User: The target is chloramphenicol acetyltransferase from Alphaproteobacteria.

Target sequence: MRKLLGLKKRKDRLPNSVSVGRHTYGINKNMIAGASDDTPVVVGDFCSIGPDVSFLVKVDHPTNLVSTYPFKTKIFEPGKENLDAVTKGGIIIGNDVWIGARALILSGVTIGDGAIVGAGAVVSKDVPAYAIVVGNPSKVIKYRFSEEQIKELLDIKWWSWSDEKIRVQEDLFYGPVEKFLKHHRV

Starting binder: MSIDEKIDEITRRIKEKYKADDVTVLTSKDGDETTATFYFKDKDGKIRGVKVIVNDLTEDDIEELVD

Backbone model:
């Protein structure tokens, strides 16, 4: 039985299997394979998703059986979905993430706030906040900022600011990070 | 507590209870109502979502909300 959470006054629904934050652009349903209620795809605010990016959620084949062919789905019990598909779970993309063109994001991955995924990268492991990853398999080649600066940015959480607050910050957003941090550190 | 302060407190409690490294929060507004959905990986790696209308939550409601 629910307590006084306000949920009784609105339609009781979660988004479908894909949730996308405000001001995020470039993502569409054709980029997502195998998302479901059990294996959702979540993308935070202010992300830039390049063309032809793919989120491969519940589409793996088991590797420890005699065959990788989906016999249950195609032959033994046709008409039941996802009887054979394997996954490491859903995908979470944080805020202020840039995913380059043609990157592949694999099941179970979390990509931290402020991270960059290079074009064509295959991301099979979690990406730390503000890391830049490239290649297949993807590897961290750099962090955008120092460890201390990253901690401050994560505390500030500018992606949670109102549009109005953001609009008056142009000089700080386009200036050096040190000035932004000096002005906004928590 | 403001809406932002409630979201921050819920986030903190989720991180503590579920040992979650990160929480991704999506908000939506319908009129004056703000709904927040908190997405995170629990200790078993499963993605969990907690969805609430934030406006009328009290500190006691928030304490009880996280389990």
């Amino acid at each position: 039985m629910r307590k006084l959470l306000g949920l009784k006054k609105r339609k009781d629904r979660l988004p479908n299997s894909v949730s996308v934050g405000r001001h995020t652009y470039g993502i569409n349903k054709n980029m997502i394979a195998g998302a479901s209620d059990d294996t959702p795809v979540v993308v935070g605010d202010f992300c830039s998703i390049g063309p032809d990016v793919s989120f491969l959620v519940k589409v793996d084949h088991p590797t420890n059986l005699v065959s990788t062919y989906p016999f249950k789905t195609k032959i033994f019990e046709p008409g039941k979905e996802n009887l054979d598909a394997v996954t490491k779970g859903g995908i979470i993309i944080g805020n202020d993430v840039w995913i380059g063109a043609r990157a592949l994001i694999l099941s179970g991955v979390t990509i931290g706030d402020g991270a960059i995924v290079g074009a064509g990268a295959v991301v099979s492991k979690d990406v730390p906040a503000y890391a830049i990853v490239v290649g297949n398999p993807s590897k961290v080649i750099k962090y955008r900022f120092s460890e201390e600066q990253i901690k401050e940015l994560l505390d500030i959480k500018w992606w949670s600011w109102s549009d109005e607050k953001i609009r008056v910050q142009e000089d700080l957003f386009y200036g050096p990070v040190e000035k932004f941090l000096k002005h906004h550190r928590v | 507590m403001s809406i932002d302060e409630k979201i921050d407190e819920i986030t903190r409690r989720i991180k503590e209870k579920y040992k979650a490294d990160d929480v991704t929060v999506l908000t939506s507004k319908d009129g004056d109502e703000t709904t927040a959905t908190f997405y995170f990986k629990d200790k078993d790696g499963k993605i969990r979502g907690v969805k609430v209308i934030v406006n009328d939550l009290t500190e006691d409601d928030i304490e009880e909300l996280v389990d």

Model: All structures and binding changes here are computed, and none is confirmed by measurement.

User: What do p.Lys41Arg and p.Ile47Val do together in the binder?

Model: Predicted binding is improved, and this design becomes the template. On binder strand 2, Lys41 hydrogen-bonds to the target's Thr110 and Gly108 backbone and forms a salt bridge with its Asp126. Arginine loses the bridge but keeps the Thr110 bond, rests against Gly108 and bonds to the target backbone at Gly90 and Val109. Its broad guanidinium group may suit these backbone oxygens. On strand 3, valine retains isoleucine's packing against target Pro40, Gly90 and Ile92 but loses Ile91. This design cannot separate the mutations' effects.

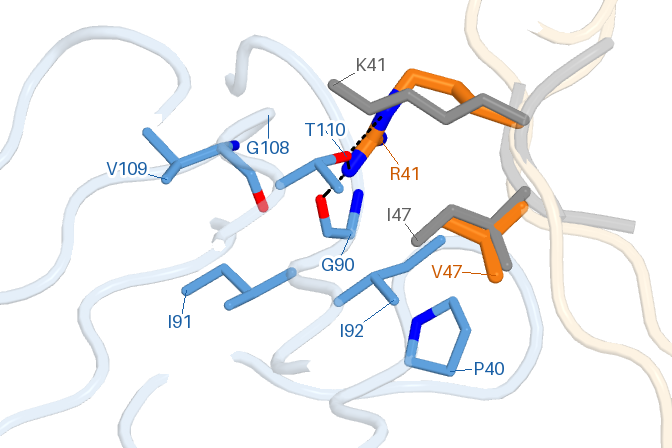
Mutations p.Lys41Arg and p.Ile47Val, with old side chains gray, new ones orange, and target residues including Pro40, Gly90 and Thr110 blue. These views use one predicted model apiece and draw its polar contacts as dashes; only those that persist from model to model count as bonds in the text.

User: What about p.Val50Leu?

Model: Predicted binding is much weaker. Val50, on binder strand 3, has no steady target contact, and the leucine design has no reliable docked position. Leucine may disturb the binder's own packing.

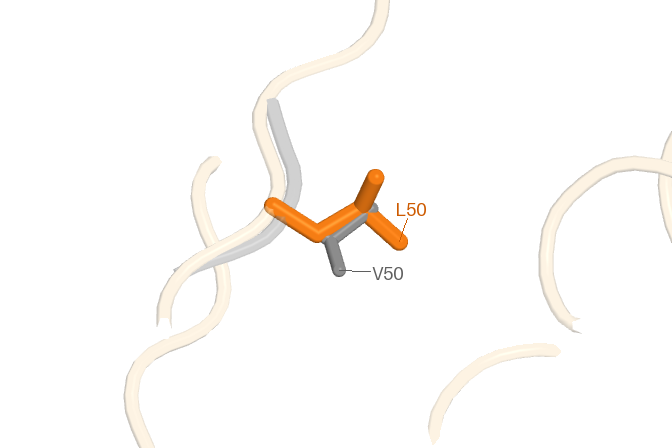
Mutation p.Val50Leu on the template's pose, with no target residue close enough to draw.

User: And p.Ile3Val?

Model: It is predicted to destabilize the complex greatly. Ile3, in binder helix 1, makes no lasting contact with the target, yet with valine the binder's placement becomes uncertain. The contacts do not explain this.

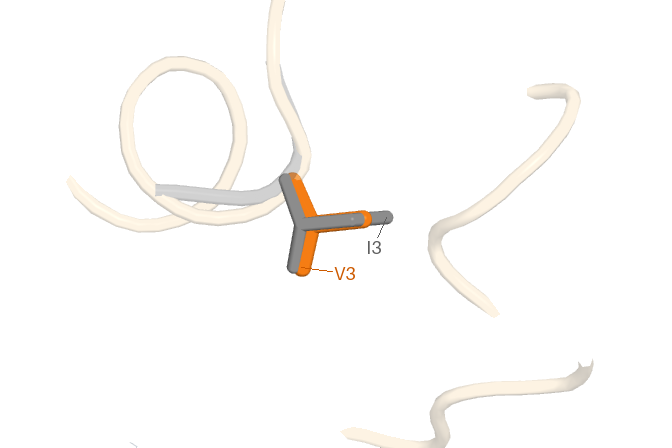
Mutation p.Ile3Val on the template's pose, with no target residue in drawing range.

User: How does p.Arg41Asp fare?

Model: Predicted binding is sharply reduced, and no dependable pose emerges. Short, negative aspartate cannot donate arginine's hydrogen bonds and probably sits poorly near the backbone oxygens of target Gly90 and Val109.

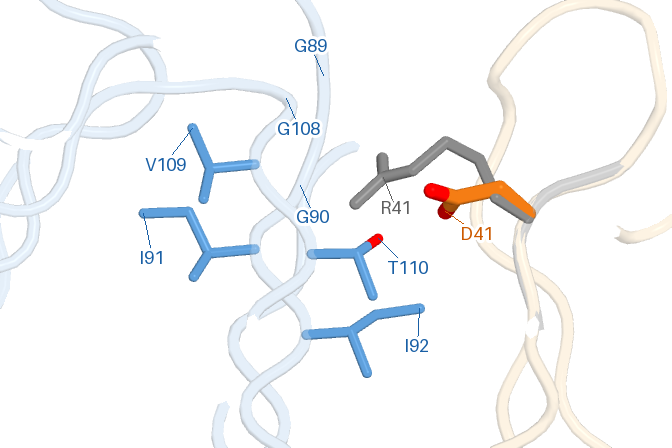
Mutation p.Arg41Asp on the template's pose, beside target Gly90, Val109 and Thr110.

User: What about p.Arg41Gln?

Model: Predicted binding is far weaker, with no convincing placement. Glutamine can donate hydrogen bonds, so polarity alone seems insufficient. Spanning target Gly90, Val109 and Thr110 may take arginine's reach and charge.

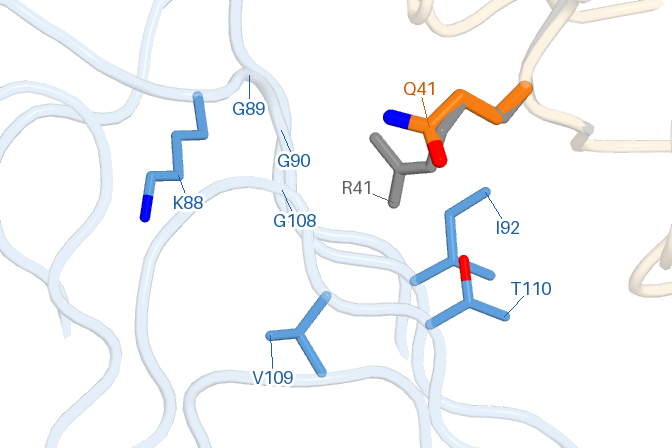
Mutation p.Arg41Gln on the template's pose, near target Gly90, Gly108 and Thr110.

User: What happens with p.Tyr39Lys plus p.Arg41Trp?

Model: The pair is predicted to destabilize the complex severely. Tyr39, on binder strand 2, hydrogen-bonds to target Ser19 and lies against Ser19 and Val42. Replacing it along with the arginine leaves no trustworthy pose, and neither mutation can be blamed alone.

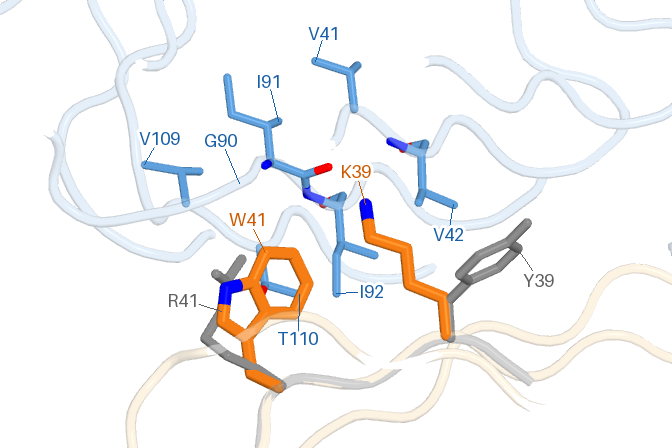
Mutations p.Tyr39Lys and p.Arg41Trp on the template's pose, near target Val42, Ile92 and Thr110.

User: And p.Tyr39Met?

Model: Predicted binding is reduced. The binder adopts a different pose, with methionine against target Pro40, Val42, Gly90 and Ile92. The hydrogen bond to target Ser19 is gone, and the new nonpolar packing apparently does not make up for tyrosine's ring and hydroxyl.

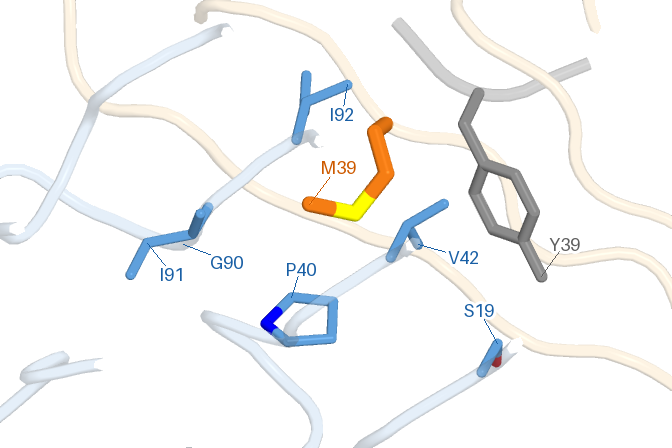
Mutation p.Tyr39Met with target Ser19, Pro40, Val42 and Ile92.

User: What does p.Tyr39Leu do?

Model: Predicted binding is greatly reduced, and the binder finds no clear position. Leucine is hydrophobic but offers neither a flat ring for target Val42 nor a hydroxyl for Ser19, which may explain the loss.

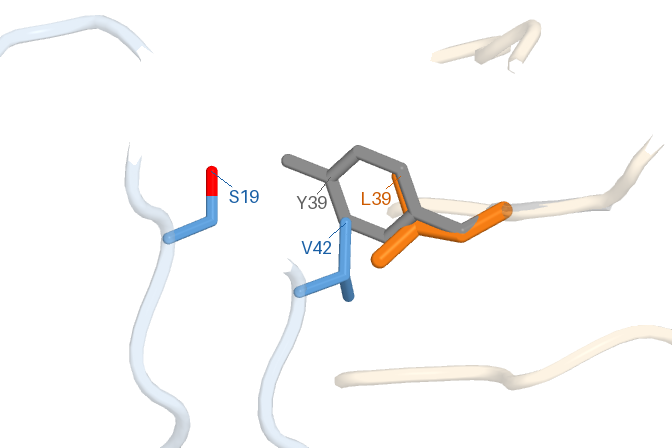
Mutation p.Tyr39Leu on the template's pose, beside target Ser19 and Val42.

User: How about p.Val25Ser with p.Arg41Tyr?

Model: Together they make predicted binding much weaker. Val25, on binder strand 1, only grazes target Asp45 and Asn95, and the new design cannot be placed reliably. Serine may weaken the strand, and tyrosine probably cannot reproduce arginine's bonds, but their shares are unknown.

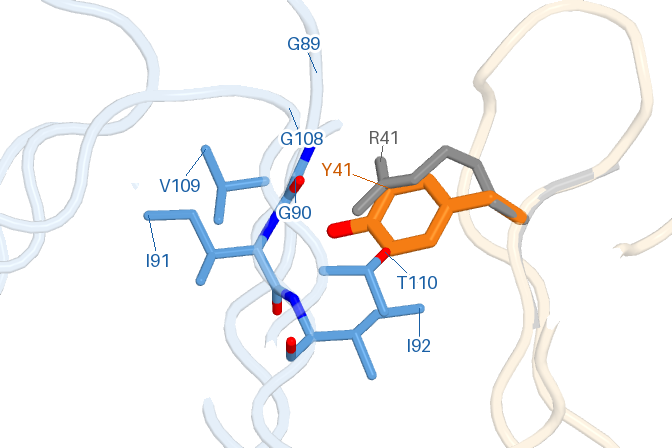
Mutation p.Arg41Tyr on the template's pose, near target Gly90, Val109 and Thr110.

User: What comes of p.Asp22Tyr?

Model: Predicted binding is stronger, making this the template. Asp22, in a binder loop, has no stable target partner, whereas tyrosine packs against target Gly94, Thr110 and Asp113 and hydrogen-bonds to Asp113. The pose shifts, and binder Arg41 gains a bond to the target's Gly108 backbone. Both the added packing and the removal of a negative charge near Asp113 could help.

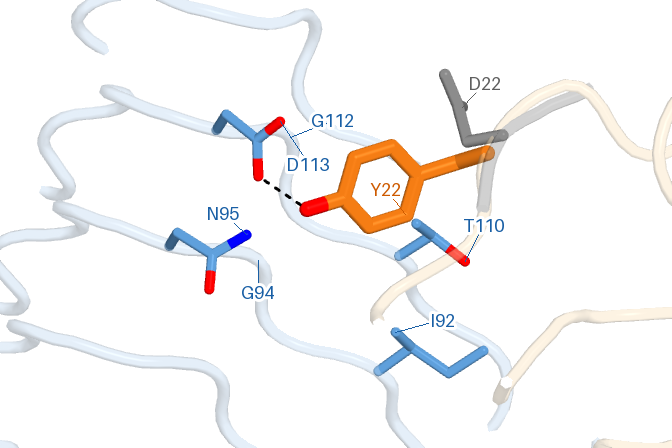
Mutation p.Asp22Tyr with target Gly94, Thr110 and Asp113.

User: And p.Tyr22Arg?

Model: It is predicted to destabilize the complex. Arginine keeps only tyrosine's contact with target Thr110 and forms no salt bridge with Asp113. As the pose shifts, binder Thr24 meets target Ile92, while binder Leu26 leaves target Ser19. A long, charged side chain seems less suited to this spot.

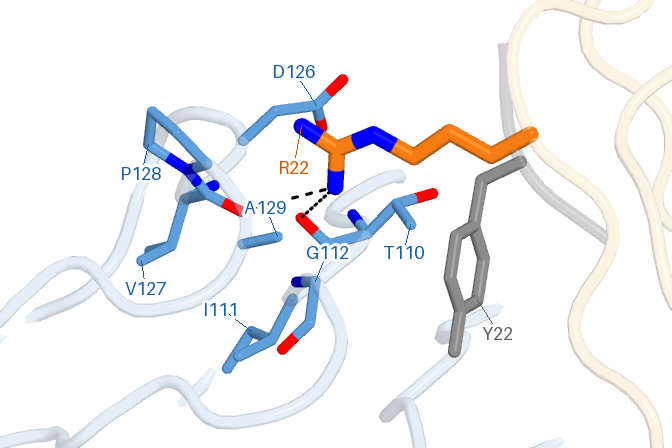
Mutation p.Tyr22Arg with target Thr110, Gly112 and Asp126.

User: What is the effect of p.Val66Leu?

Model: Predicted binding is essentially unchanged, so the template keeps valine. Neither side chain at this position in binder helix 2 consistently touches the target.

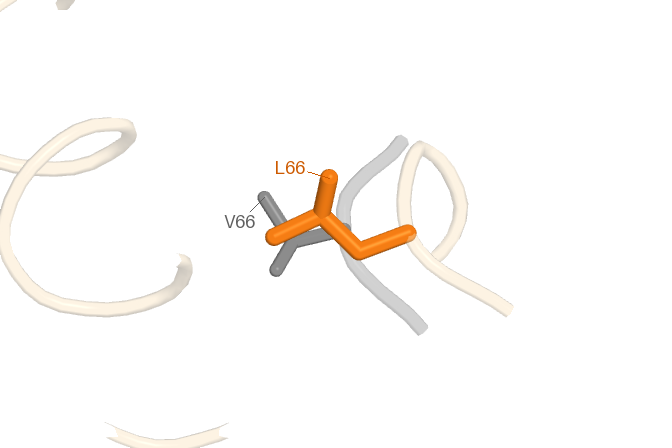
Mutation p.Val66Leu, with no target residue near enough to show.

User: What about p.Arg41Lys with p.Val47Ile?

Model: Restoring these starting residues leaves predicted binding far weaker. Lysine bonds to target Gly108 and Thr110 and regains the Asp126 salt bridge, but loses the backbone bonds to Gly90 and Val109. Isoleucine again reaches target Ile91. The recovered contacts apparently do not offset what is lost.

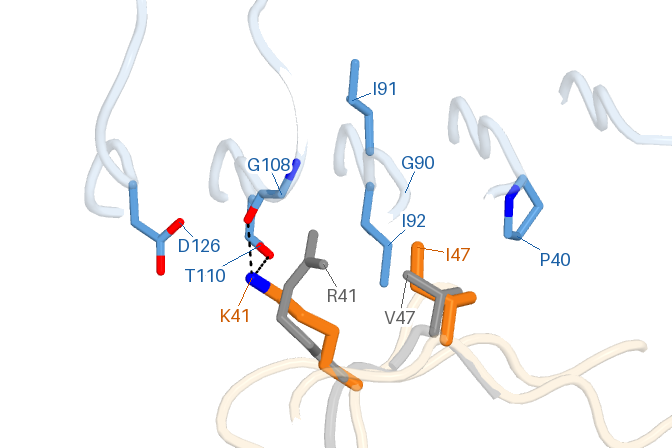
Mutations p.Arg41Lys and p.Val47Ile with target Pro40, Ile91, Thr110 and Asp126.

User: And p.Thr24Asp with p.Arg41Lys?

Model: Predicted binding is greatly reduced, with no credible pose. Thr24, on binder strand 1, rests against target Val42 in the template. Aspartate would put a charge beside that nonpolar side chain, though this design alone cannot separate that cost from losing the arginine.

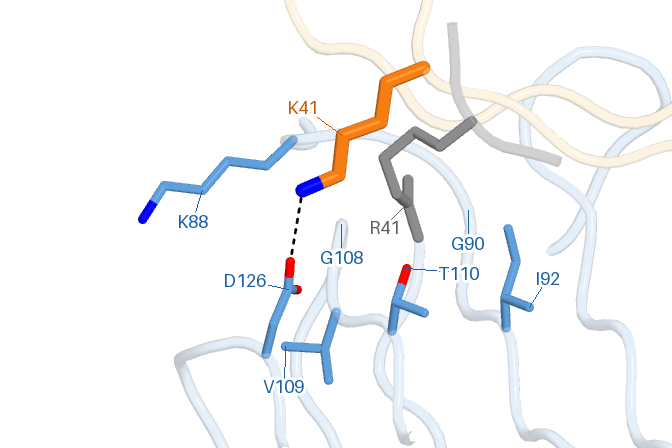
Mutation p.Arg41Lys from this pair, with target Gly108, Thr110 and Asp126.

User: How does p.Asp8Tyr do?

Model: Predicted binding is weaker. Asp8, in binder helix 1, just brushes target Lys157, and tyrosine makes only glancing contact with Asp155 and Lys157. A weak charge attraction may be lost, but such faint contacts explain little.

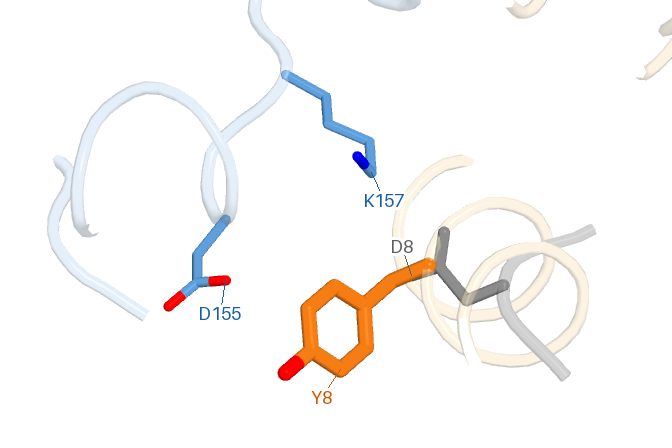
Mutation p.Asp8Tyr with target Asp155 and Lys157.

User: What does p.Arg41Lys do alone?

Model: Predicted binding is reduced. Lysine again trades the backbone bonds to target Gly90 and Val109 for the Asp126 salt bridge, suggesting that arginine's bonding geometry matters beyond its charge. The loss is smaller than when p.Val47Ile or p.Thr24Asp accompanies it, so each of those probably carries its own cost.

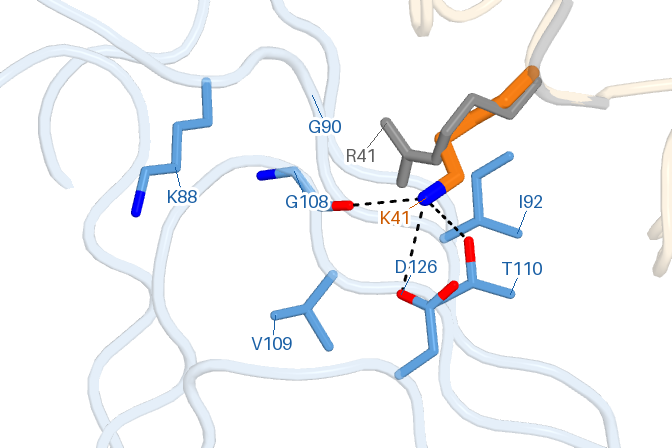
Mutation p.Arg41Lys with target Gly90, Val109, Thr110 and Asp126.

User: What about p.Val47Pro?

Model: This is predicted to destabilize the complex greatly. Valine sits against target Pro40, Gly90 and Ile92. In a different pose, proline meets target Ser17, Val18, Ser19 and Pro40, with a backbone hydrogen bond to Ser19. Proline restricts the backbone and lacks an amide hydrogen, so it may distort binder strand 3.

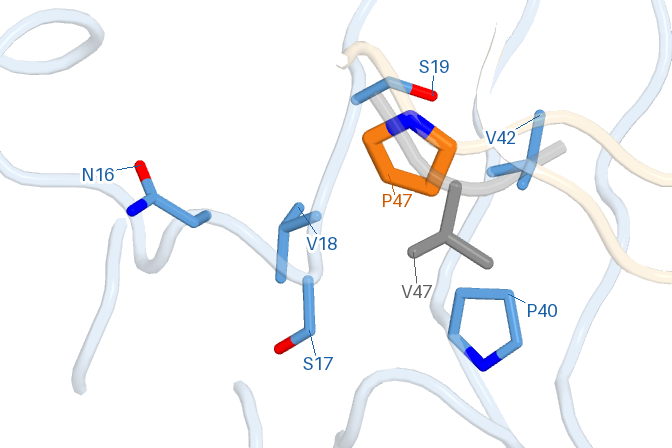
Mutation p.Val47Pro, with the old binder laid onto the new pose, near target Ser17, Val18, Ser19 and Pro40.

User: And p.Tyr22Val?

Model: Predicted binding is improved, and valine enters the template. It keeps the packing against target Thr110 while giving up Gly94 and Asp113, and binder Thr24 gains a hydrogen bond to the target's Ile93 backbone. Tyrosine's hydrogen bond therefore looks dispensable. A compact, uncharged residue may let the neighboring binder strand settle against the target.

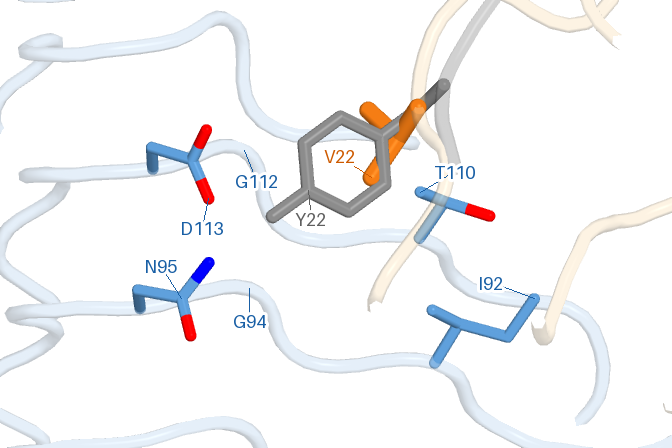
Mutation p.Tyr22Val with target Gly94, Thr110 and Asp113.

User: Which design is best overall?

Model: It is the one carrying p.Asp22Val, p.Lys41Arg and p.Ile47Val. Its predicted binding is far stronger than the starting binder's, and its interface is modelled with confidence.

Final binder: MSIDEKIDEITRRIKEKYKADVVTVLTSKDGDETTATFYFRDKDGKVRGVKVIVNDLTEDDIEELVD

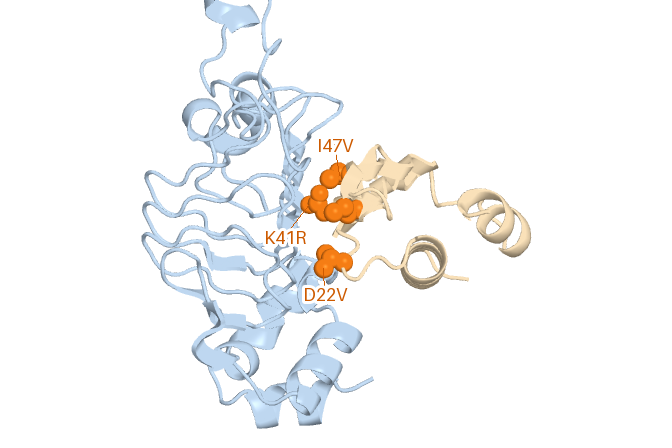
The final complex, with the target pale blue, the binder pale orange and side chains that differ from the start as orange spheres.

User: What does this target want from a binder?

Model: The predictions favor a sheet that combines nonpolar packing with hydrogen bonds to the target's backbone. At binder position 41 they favor arginine, which bonds to target Thr110 and the backbone of Gly90, Gly108 and Val109. At 39 they favor tyrosine, which bonds to target Ser19 and covers Val42. Compact valine is preferred at 22, against target Thr110, and probably at 47, against target Pro40, Gly90 and Ile92. Binder Thr24 adds contacts with target Val42 and Ile93, while binder Leu26, never varied, lies against target Ser19, Val20 and Gly44.

Within the binder, the predictions argue against replacing Arg41, even with lysine, and against methionine or leucine at 39, proline at 47, charged residues at 22 and probably aspartate at 24. They also favor keeping Ile3, Asp8 and Val50, where mutations weaken predicted binding despite little or no contact with the target.